# Changing a minibinder against a Pseudomonas putative quinol monooxygenase

The target was a putative quinol monooxygenase from an unclassified Pseudomonas.

Target sequence: MSNAVHLLATLHAHPGHGPTLEAALRQLVPASRAEAGCLQYELHQDRDTPERFYMLEIWRSAAALEHHRQTEHFLRFGREHGHLLANFKLTYHTPLA

Starting binder sequence: DAIYGFYQLLAAKGLPDVAWKAIVELGDLGIDIMFSEILRIALKDPEEFEKKVKEISEKEDPDEQIKELVELFKEYAEEVKKEKQ

Predicted starting complex, target first:
């Protein structure tokens, strides 16, 4: 039975803080990819809005996603860089093809 | 920097990790968080906002702090939605 979780995180930096948020998100990528439950963790920047970023995520299970949210690298991102966010949105989705 | 001020206020009350966990939980509930709007609503009555944050910060259980902060942000988000209708 497949329990994979497909998640799109949308993160929007305050005006002028895009490069700082990008640098912080780039550091989060290798640590997140190293988690055994991580199947995908890709950082994207919006084509038209340079301060807006997307993290395309696939986790083996809901438990794997929960584990990710308890990691020091995830909690450190929040502590040190959460203030850069003007907007934060999570979208769960189902792969159709 | 409305979100910076908001985050700094929560950090001053000893709640920065709690604040991040609450933000993630709101996102998980499908709530689109415009922090400048949340802060704008909170600052309509800054004394009431400060009182609520202080009450939350005095709880001993971090899980309860998260729950109450999530409920507070949900109330503010609902008020933003009412203004736009």
């Amino acid at each position: 039975m497949s329990n994979a979780v497909h998640l799109l995180a949308t993160l929007h930096a305050h005006p002028g803080h895009g490069p700082t948020l990008e640098a912080a998100l780039r550091q989060l990528v290798p640590a997140s990819r190293a988690e055994a439950g991580c199947l995908q963790y890709e950082l994207h920047q919006d084509r038209d809005t340079p301060e807006r970023f997307y993290m395309l995520e696939i986790w083996r299970s809901a438990a794997a996603l929960e584990h990710h949210r308890q990691t020091e690298h995830f909690l450190r991102f929040g502590r040190e860089h959460g203030h850069l966010l003007a907007n934060f949105k999570l979208t769960y989705h189902t792969p159709l093809a | 920097d409305a979100i910076y001020g908001f985050y700094q206020l929560l950090a001053a009350k000893g709640l920065p990790d709690v604040a991040w966990k609450a933000i993630v939980e709101l996102g998980d509930l499908g709530i689109d968080i415009m922090f400048s709007e949340i802060l704008r609503i909170a600052l309509k009555d800054p004394e009431e906002f400060e009182k609520k944050v202080k009450e939350i910060s005095e709880k001993e259980d971090p899980d309860e702090q998260i729950k109450e902060l999530v409920e507070l942000f949900k109330e503010y988000a609902e008020e933003v939605k009412k203004e736009k209708q």

However plausible they seem, all the structures and binding effects here were computed, not measured.

## Design 1: I23F, D32F, F35N

With I23F, D32F and F35N, the binder's predicted hold on the target loosened greatly. In the starting binder, I23 lay against target F88 and D32 hydrogen-bonded to target N87. Binder F35 covered target L85, A86 and F88 and paired its backbone with A86.

The variant could not be placed reliably, so there were no new contacts to compare. Crowding near F88 or losing the ring at 35 might have contributed. The start remained the running best.

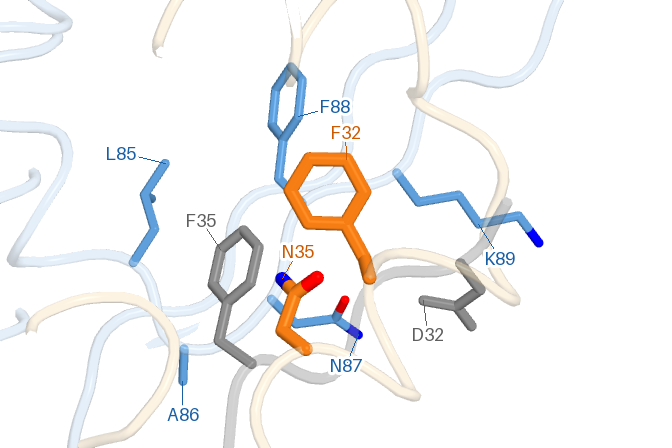
F35N and D32F beside target L85 to K89, with old side chains gray, new ones orange and target residues blue. The close-ups each come from a single predicted structure, whose polar contacts are dashed; some don't hold up in repeat predictions, and the text doesn't count them.

## Design 2: D1S, Y4E, Y7W, M34N

Swapped into the running best, D1S, Y4E, Y7W and M34N boosted predicted binding. In binder helix 1, Y7 had touched target H83 and hydrogen-bonded to the G78 backbone, whereas W7 lay across G82 and H83. Glycine leaves the backbone exposed, which may suit a broad, flat ring.

Binder position 4 left target H83 and only grazed H17, loop residue N34 brushed target A86 and N87, and position 1 stayed off the interface. Binder F35 also lost target F88. No change could be credited alone, and all four were carried forward.

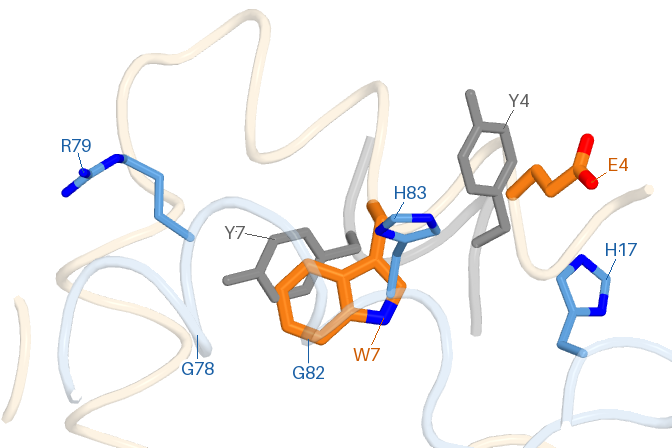
Y7W and Y4E with target H17, G78, R79, G82 and H83.

## Design 3: W20M, N34Y

W20M with N34Y was a probable impairment, and a large one. From binder helix 2, W20 had contacted target F74, L75, F77, G78, L85 and F88 and hydrogen-bonded to the F74 backbone. Methionine, slimmer and lacking the indole NH, kept only F74, F77 and G78.

Binder Y34 met target N87, and binder D32 gained a salt bridge to target K89. Underfilling the hydrophobic patch was the likeliest problem, though Y34 could have shared the blame. Both changes were dropped.

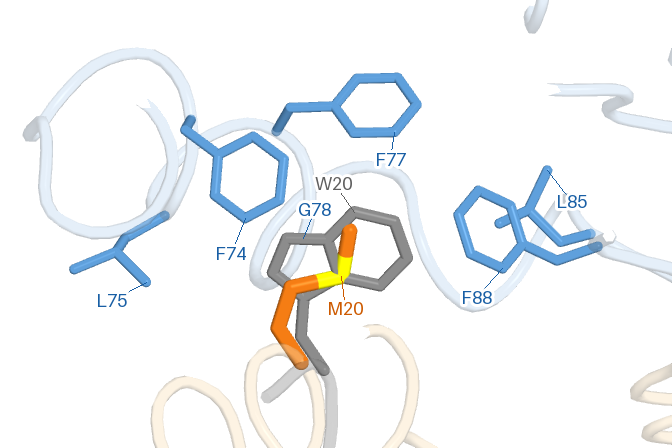
W20M among target F74, L75, F77, G78, L85 and F88.

## Design 4: D28M, F35L

For D28M and F35L, modelled binding deteriorated versus the running best. Binder D28, on helix 2, had formed a salt bridge with target R69 and a hydrogen bond with Y92. Methionine made neither and simply rested against R69.

On binder helix 3, L35 kept the backbone bond to target A86 but leaned on L85 instead of A86 and N87. The lost polar bonds and the lost ring were both plausible costs, and design 2 stood.

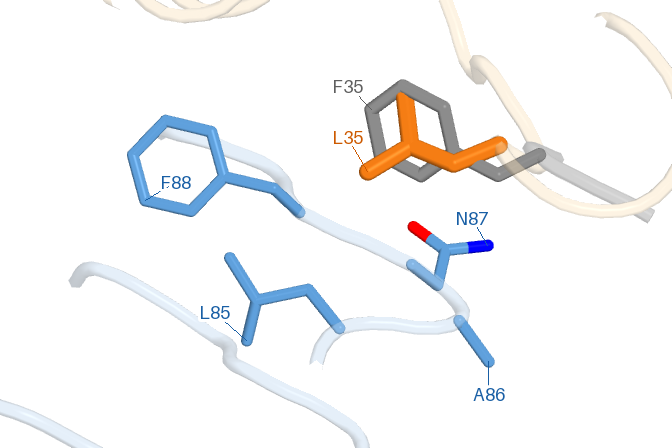
F35L next to target L85, A86, N87 and F88.

## Design 5: I3K, W7Y, D28E, F35Y

The model suggested that I3K, W7Y, D28E and F35Y left affinity about where it was. Binder E28 preserved the bonds to target R69 and Y92 and also reached L90, so a longer carboxylate seemed to fit.

Binder K3 let go of target H14, Y7 kept only target H83, and Y35 kept only its backbone bond to target A86. New hydrogen bonds, from binder G27 to target L90 and binder S36 to target H14, may have offset these losses. Nothing was carried forward.

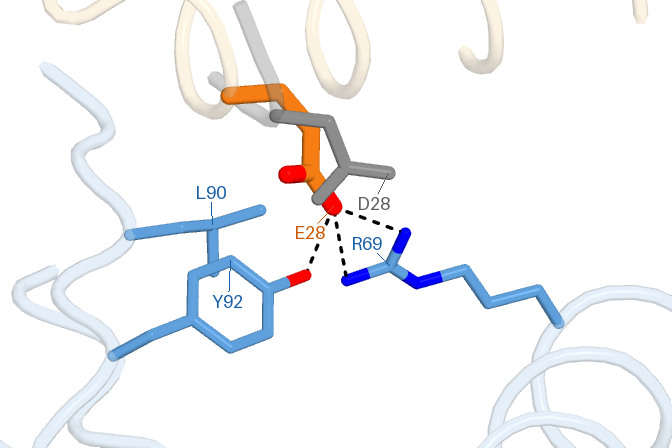
D28E with target R69, L90 and Y92.

## Design 6: W7F, K84L

Predicted affinity for the W7F and K84L variant stayed roughly the same. Binder F7 covered target G82 and H83 as tryptophan had, while position 84, on binder helix 5, had no lasting target contact either way. A smaller aromatic ring was apparently adequate at position 7, but design 2 remained the running best.

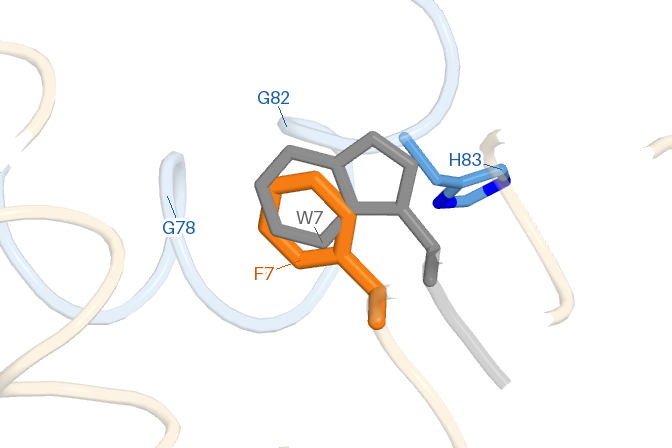
W7F beside target G78, G82 and H83.

## Design 7: K21L, D28T, S36R

With K21L, D28T and S36R, the binder's computed hold was essentially unchanged. Binder L21 touched target L75 as the lysine had, and R36 lost the serine's faint contacts with target H14 and A86.

Binder T28 gave up the salt bridge but hydrogen-bonded to both target R69 and Y92. That suggested the charge was dispensable if those bonds survived, although added contacts, such as binder I33 with target F88, may have compensated. The changes were not kept.

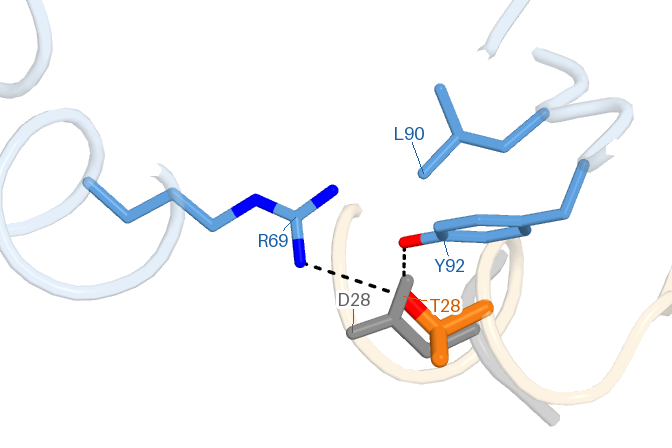
D28T with target R69, L90 and Y92.

## Design 8: G27F, F35V

Introduced into the running best, G27F and F35V severely impaired predicted binding. G27, on binder helix 2, had only skimmed target L90. The new ring pressed against F88 and L90, while binder I23 lost target F88 and the binder I33 backbone lost its hydrogen bond to target N87.

The bulk may have displaced its neighbours. Binder V35 also retained nothing but the backbone bond to target A86, so either change could have hurt. Both were discarded.

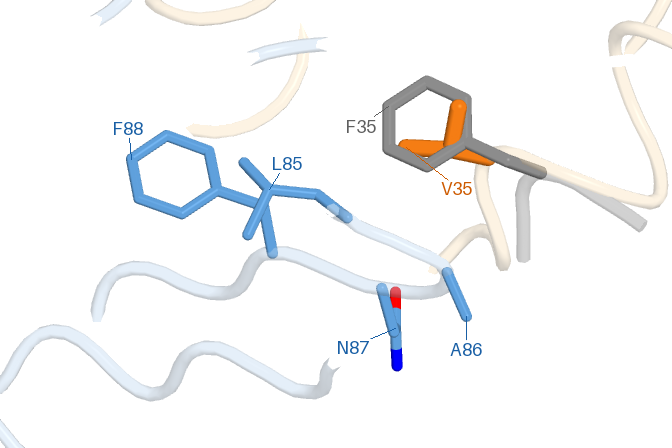
F35V next to target L85, A86, N87 and F88.

## Design 9: I3S, E4N, D28I

I3S, E4N and D28I together were a probable impairment. Binder S3 added a hydrogen bond to target H14, and position 4 traded a faint contact with target H17 for one with H83.

Binder I28 touched target R69 but lost the salt bridge and all contact with Y92. Threonine is also beta-branched and had been tolerated, which pointed to missing polarity more than shape. Design 2 stayed in place.

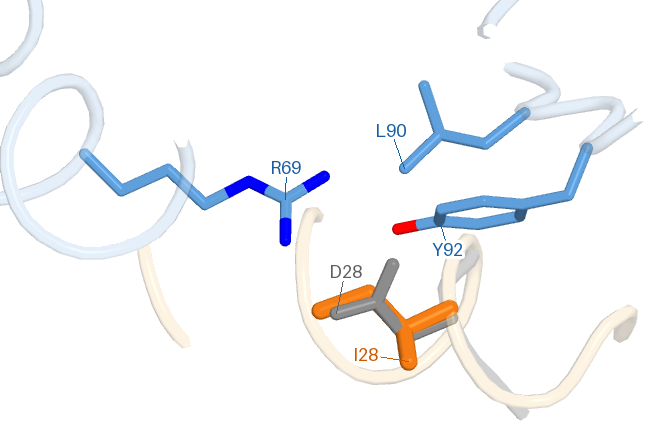
D28I with target R69, L90 and Y92.

## Design 10: D17T, I23T, I33V

For D17T, I23T and I33V, modelled binding improved over the running best. In the binder loop, V33 kept its backbone bond to target N87, and it added both packing and a backbone-to-backbone hydrogen bond with F88. Binder T23 still touched F88, so the smaller side chains may have let the loop settle against the target strand.

Binder T17 gave up a salt bridge to target R79, and binder W20 lost target L85. The effects could not be separated, and all three changes were carried forward.

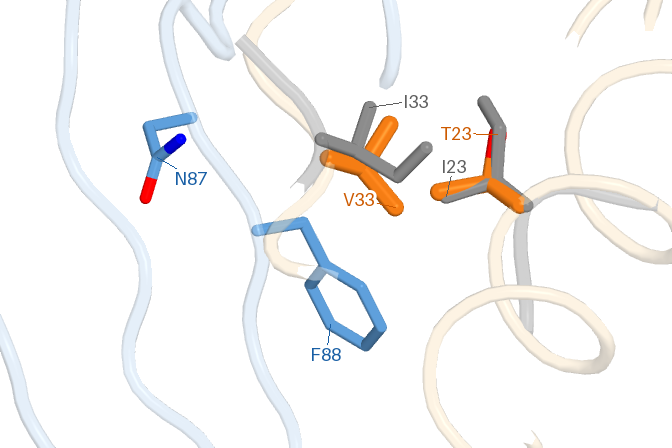
I33V and I23T beside target N87 and F88.

## Design 11: I3V, D32E, V33A, F35H

The model suggested that I3V, D32E, V33A and F35H left affinity lower than before. Binder V3 still met target H14, and E32 kept the aspartate's contacts while lying more fully against target N87.

Binder A33 retained its backbone pairing with target F88 but lost the packing there and the bond to N87. Binder H35 exchanged nonpolar contact with target L85 and A86 for a hydrogen bond to the L85 backbone. Thinner hydrophobic cover along the strand was a reasonable explanation. Design 10 stood.

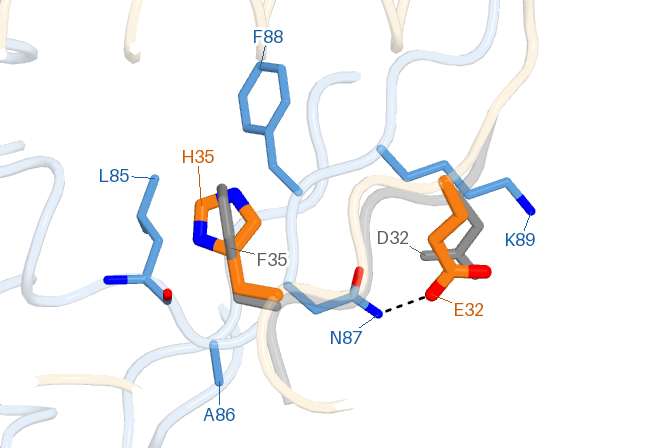
D32E and F35H along target L85 to K89.

## Design 12: P16A, D32E

Predicted affinity for the P16A and D32E variant went up. Binder E32 kept the hydrogen bond to target N87 and the contact with K89, and its longer chain also lay along N87. On binder helix 2, A16 touched target R79 just as proline had, while binder V33 lost its packing against target F88.

The glutamate's reach or alanine's helix preference could have helped, but neither was tested alone. Both changes joined the running best.

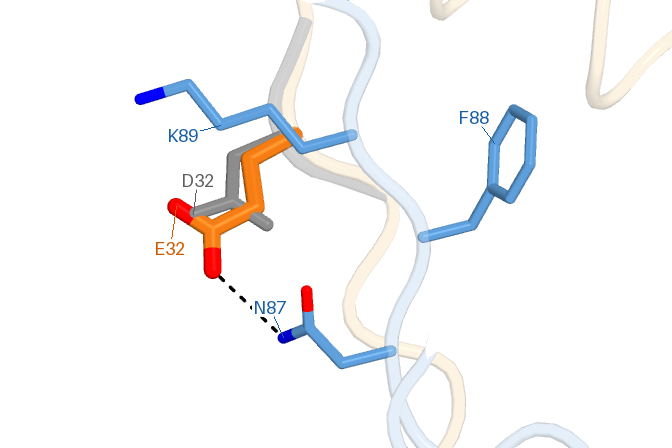
D32E with target N87, F88 and K89.

## Design 13: I3G, F73M

With I3G and F73M, the binder's predicted hold tightened. Removing the side chain at binder position 3 left only a glancing contact with target H14, and position 73, on binder helix 5, had no persistent target contact before or after. The contacts did not explain the gain. Both changes were carried forward.

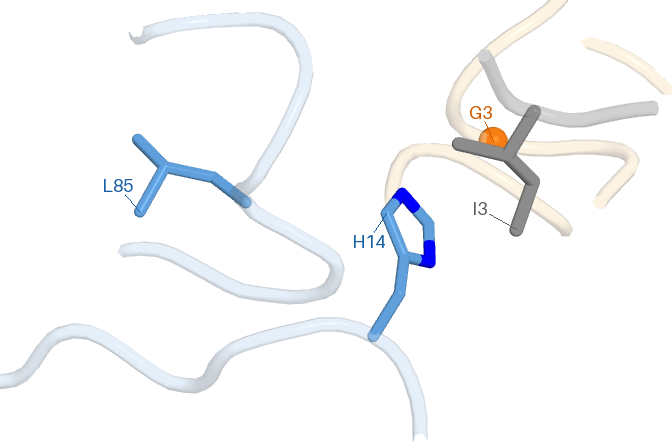
I3G near target H14 and L85.

## Design 14: E4K, V24R

Swapped into the running best, E4K and V24R impaired predicted binding. Binder E4 had by now formed a hydrogen bond to target H17, which lysine lost.

V24, on binder helix 2, had sat against target R69 and F74. Arginine reached F74 and F88 but put a positive charge close to R69. Repulsion probably added to the cost of the lost bond, and neither change was kept.

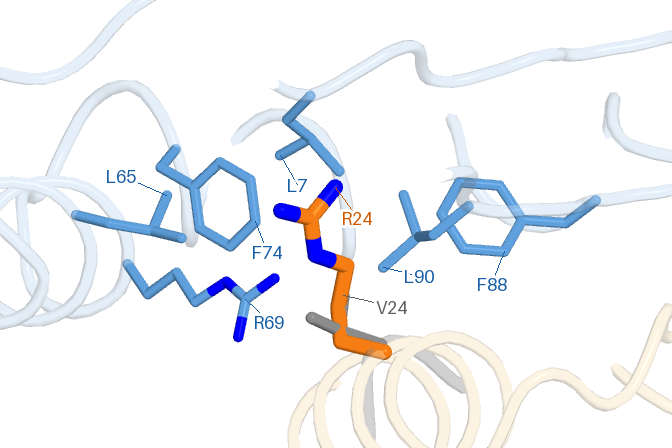
V24R among target L7, L65, R69, F74, F88 and L90.

## Design 15: K21R, N34F

K21R with N34F was a probable impairment of large size. Binder R21 touched target L75 as before, and F34 found no stable partner. Nearby, binder E32 and F35 lost their packing against target N87 and A86, respectively.

A bulky ring at 34 may have disturbed the loop, consistent with the outcome for N34Y, although these modest losses only partly explained the drop. The running best was unchanged.

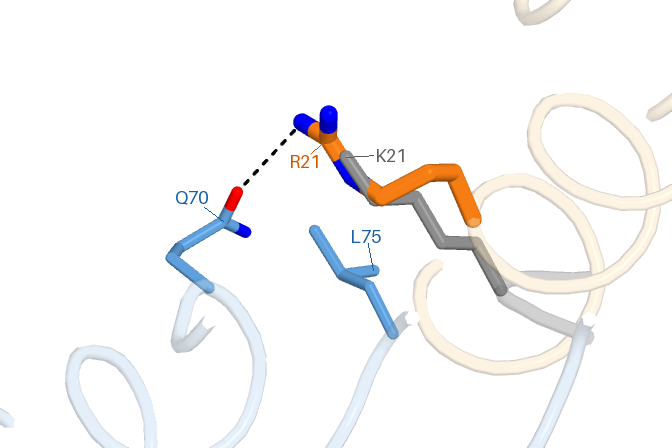
K21R beside target Q70 and L75.

## Design 16: E4N, G27S, D28Q, E32K

For E4N, G27S, D28Q and E32K, modelled binding fell below the running best. Binder N4 left target H17 but hydrogen-bonded with H14, G82, H83 and L85, and binder S27 met target F88, K89 and L90.

However, binder Q28 replaced the salt bridge to target R69 with a hydrogen bond and lost the bond to Y92, while binder K32 brought a positive charge beside target K89. These costs may have outweighed the added contacts. None of the changes was kept.

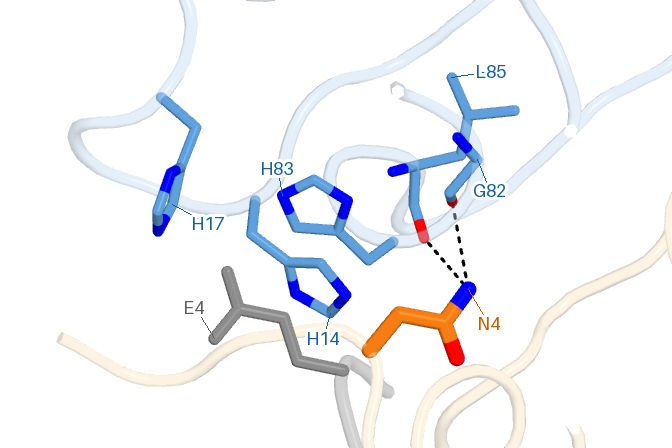
E4N with target H14, H17, G82, H83 and L85.

## Design 17: E4D, K21E, E32F

The model suggested that E4D, K21E and E32F left affinity far lower than before. The shorter binder D4 lost target H17, while E21 still touched target L75. Binder F32 gave up the hydrogen bond to target N87 and spread over L85 to F88.

The whole binder shifted, pulling its W7 off target G82 and H83 and breaking the backbone pairing of its V33 with target F88. The new ring may have sought hydrophobic surface at the expense of the existing fit. These changes were dropped.

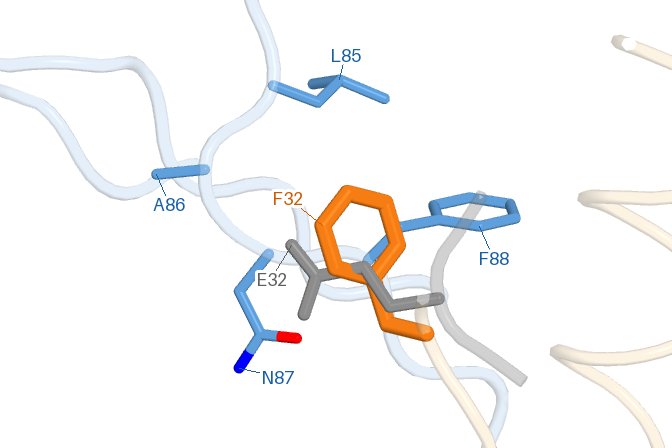
E32F with target L85, A86, N87 and F88, the old binder laid onto the new pose.

## The resulting binder

Design 13 was the overall best, with a confidently modelled interface and predicted binding far better than the start. It carried D1S, I3G, Y4E, Y7W, P16A, D17T, I23T, D32E, I33V, M34N and F73M.

Final binder sequence: SAGEGFWQLLAAKGLATVAWKATVELGDLGIEVNFSEILRIALKDPEEFEKKVKEISEKEDPDEQIKELVELMKEYAEEVKKEKQ

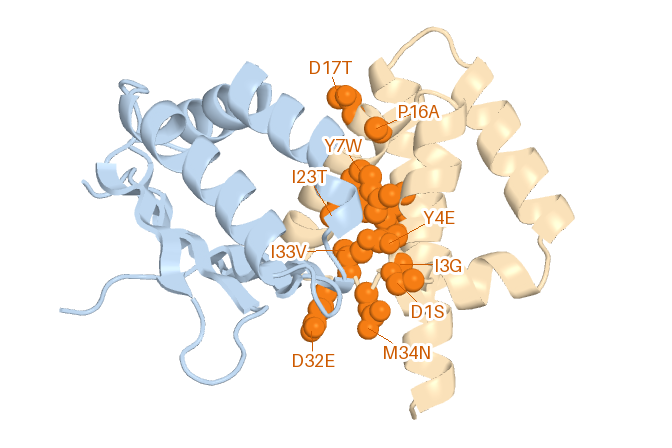
The final complex, with the target pale blue, the binder pale orange and side chains that differ from the start as orange spheres.

## What the predictions favored

Changes always came in groups, so these preferences are inferences. On binder helix 2, the predictions favored W20, filling the patch around target F74, F77, G78 and F88. Position 28 did best with a side chain bonding to both target R69 and Y92, as aspartate, glutamate and threonine did. On helix 1, they favored an aromatic residue at 7 against target H83, and glutamate at 4 reaching target H17.

Along the target strand, they favored backbone pairing from binder V33 to target F88 and from binder F35 to target A86. This went with an acidic residue at binder position 32, compact side chains at 23 and 33, glycine at 27 and a six-membered aromatic ring at 35.

The predictions argued against shrinking binder W20 or F35, nonpolar residues at 28, aromatic bulk at 23, 27, 32 or 34, and positive charges beside target R69 or K89.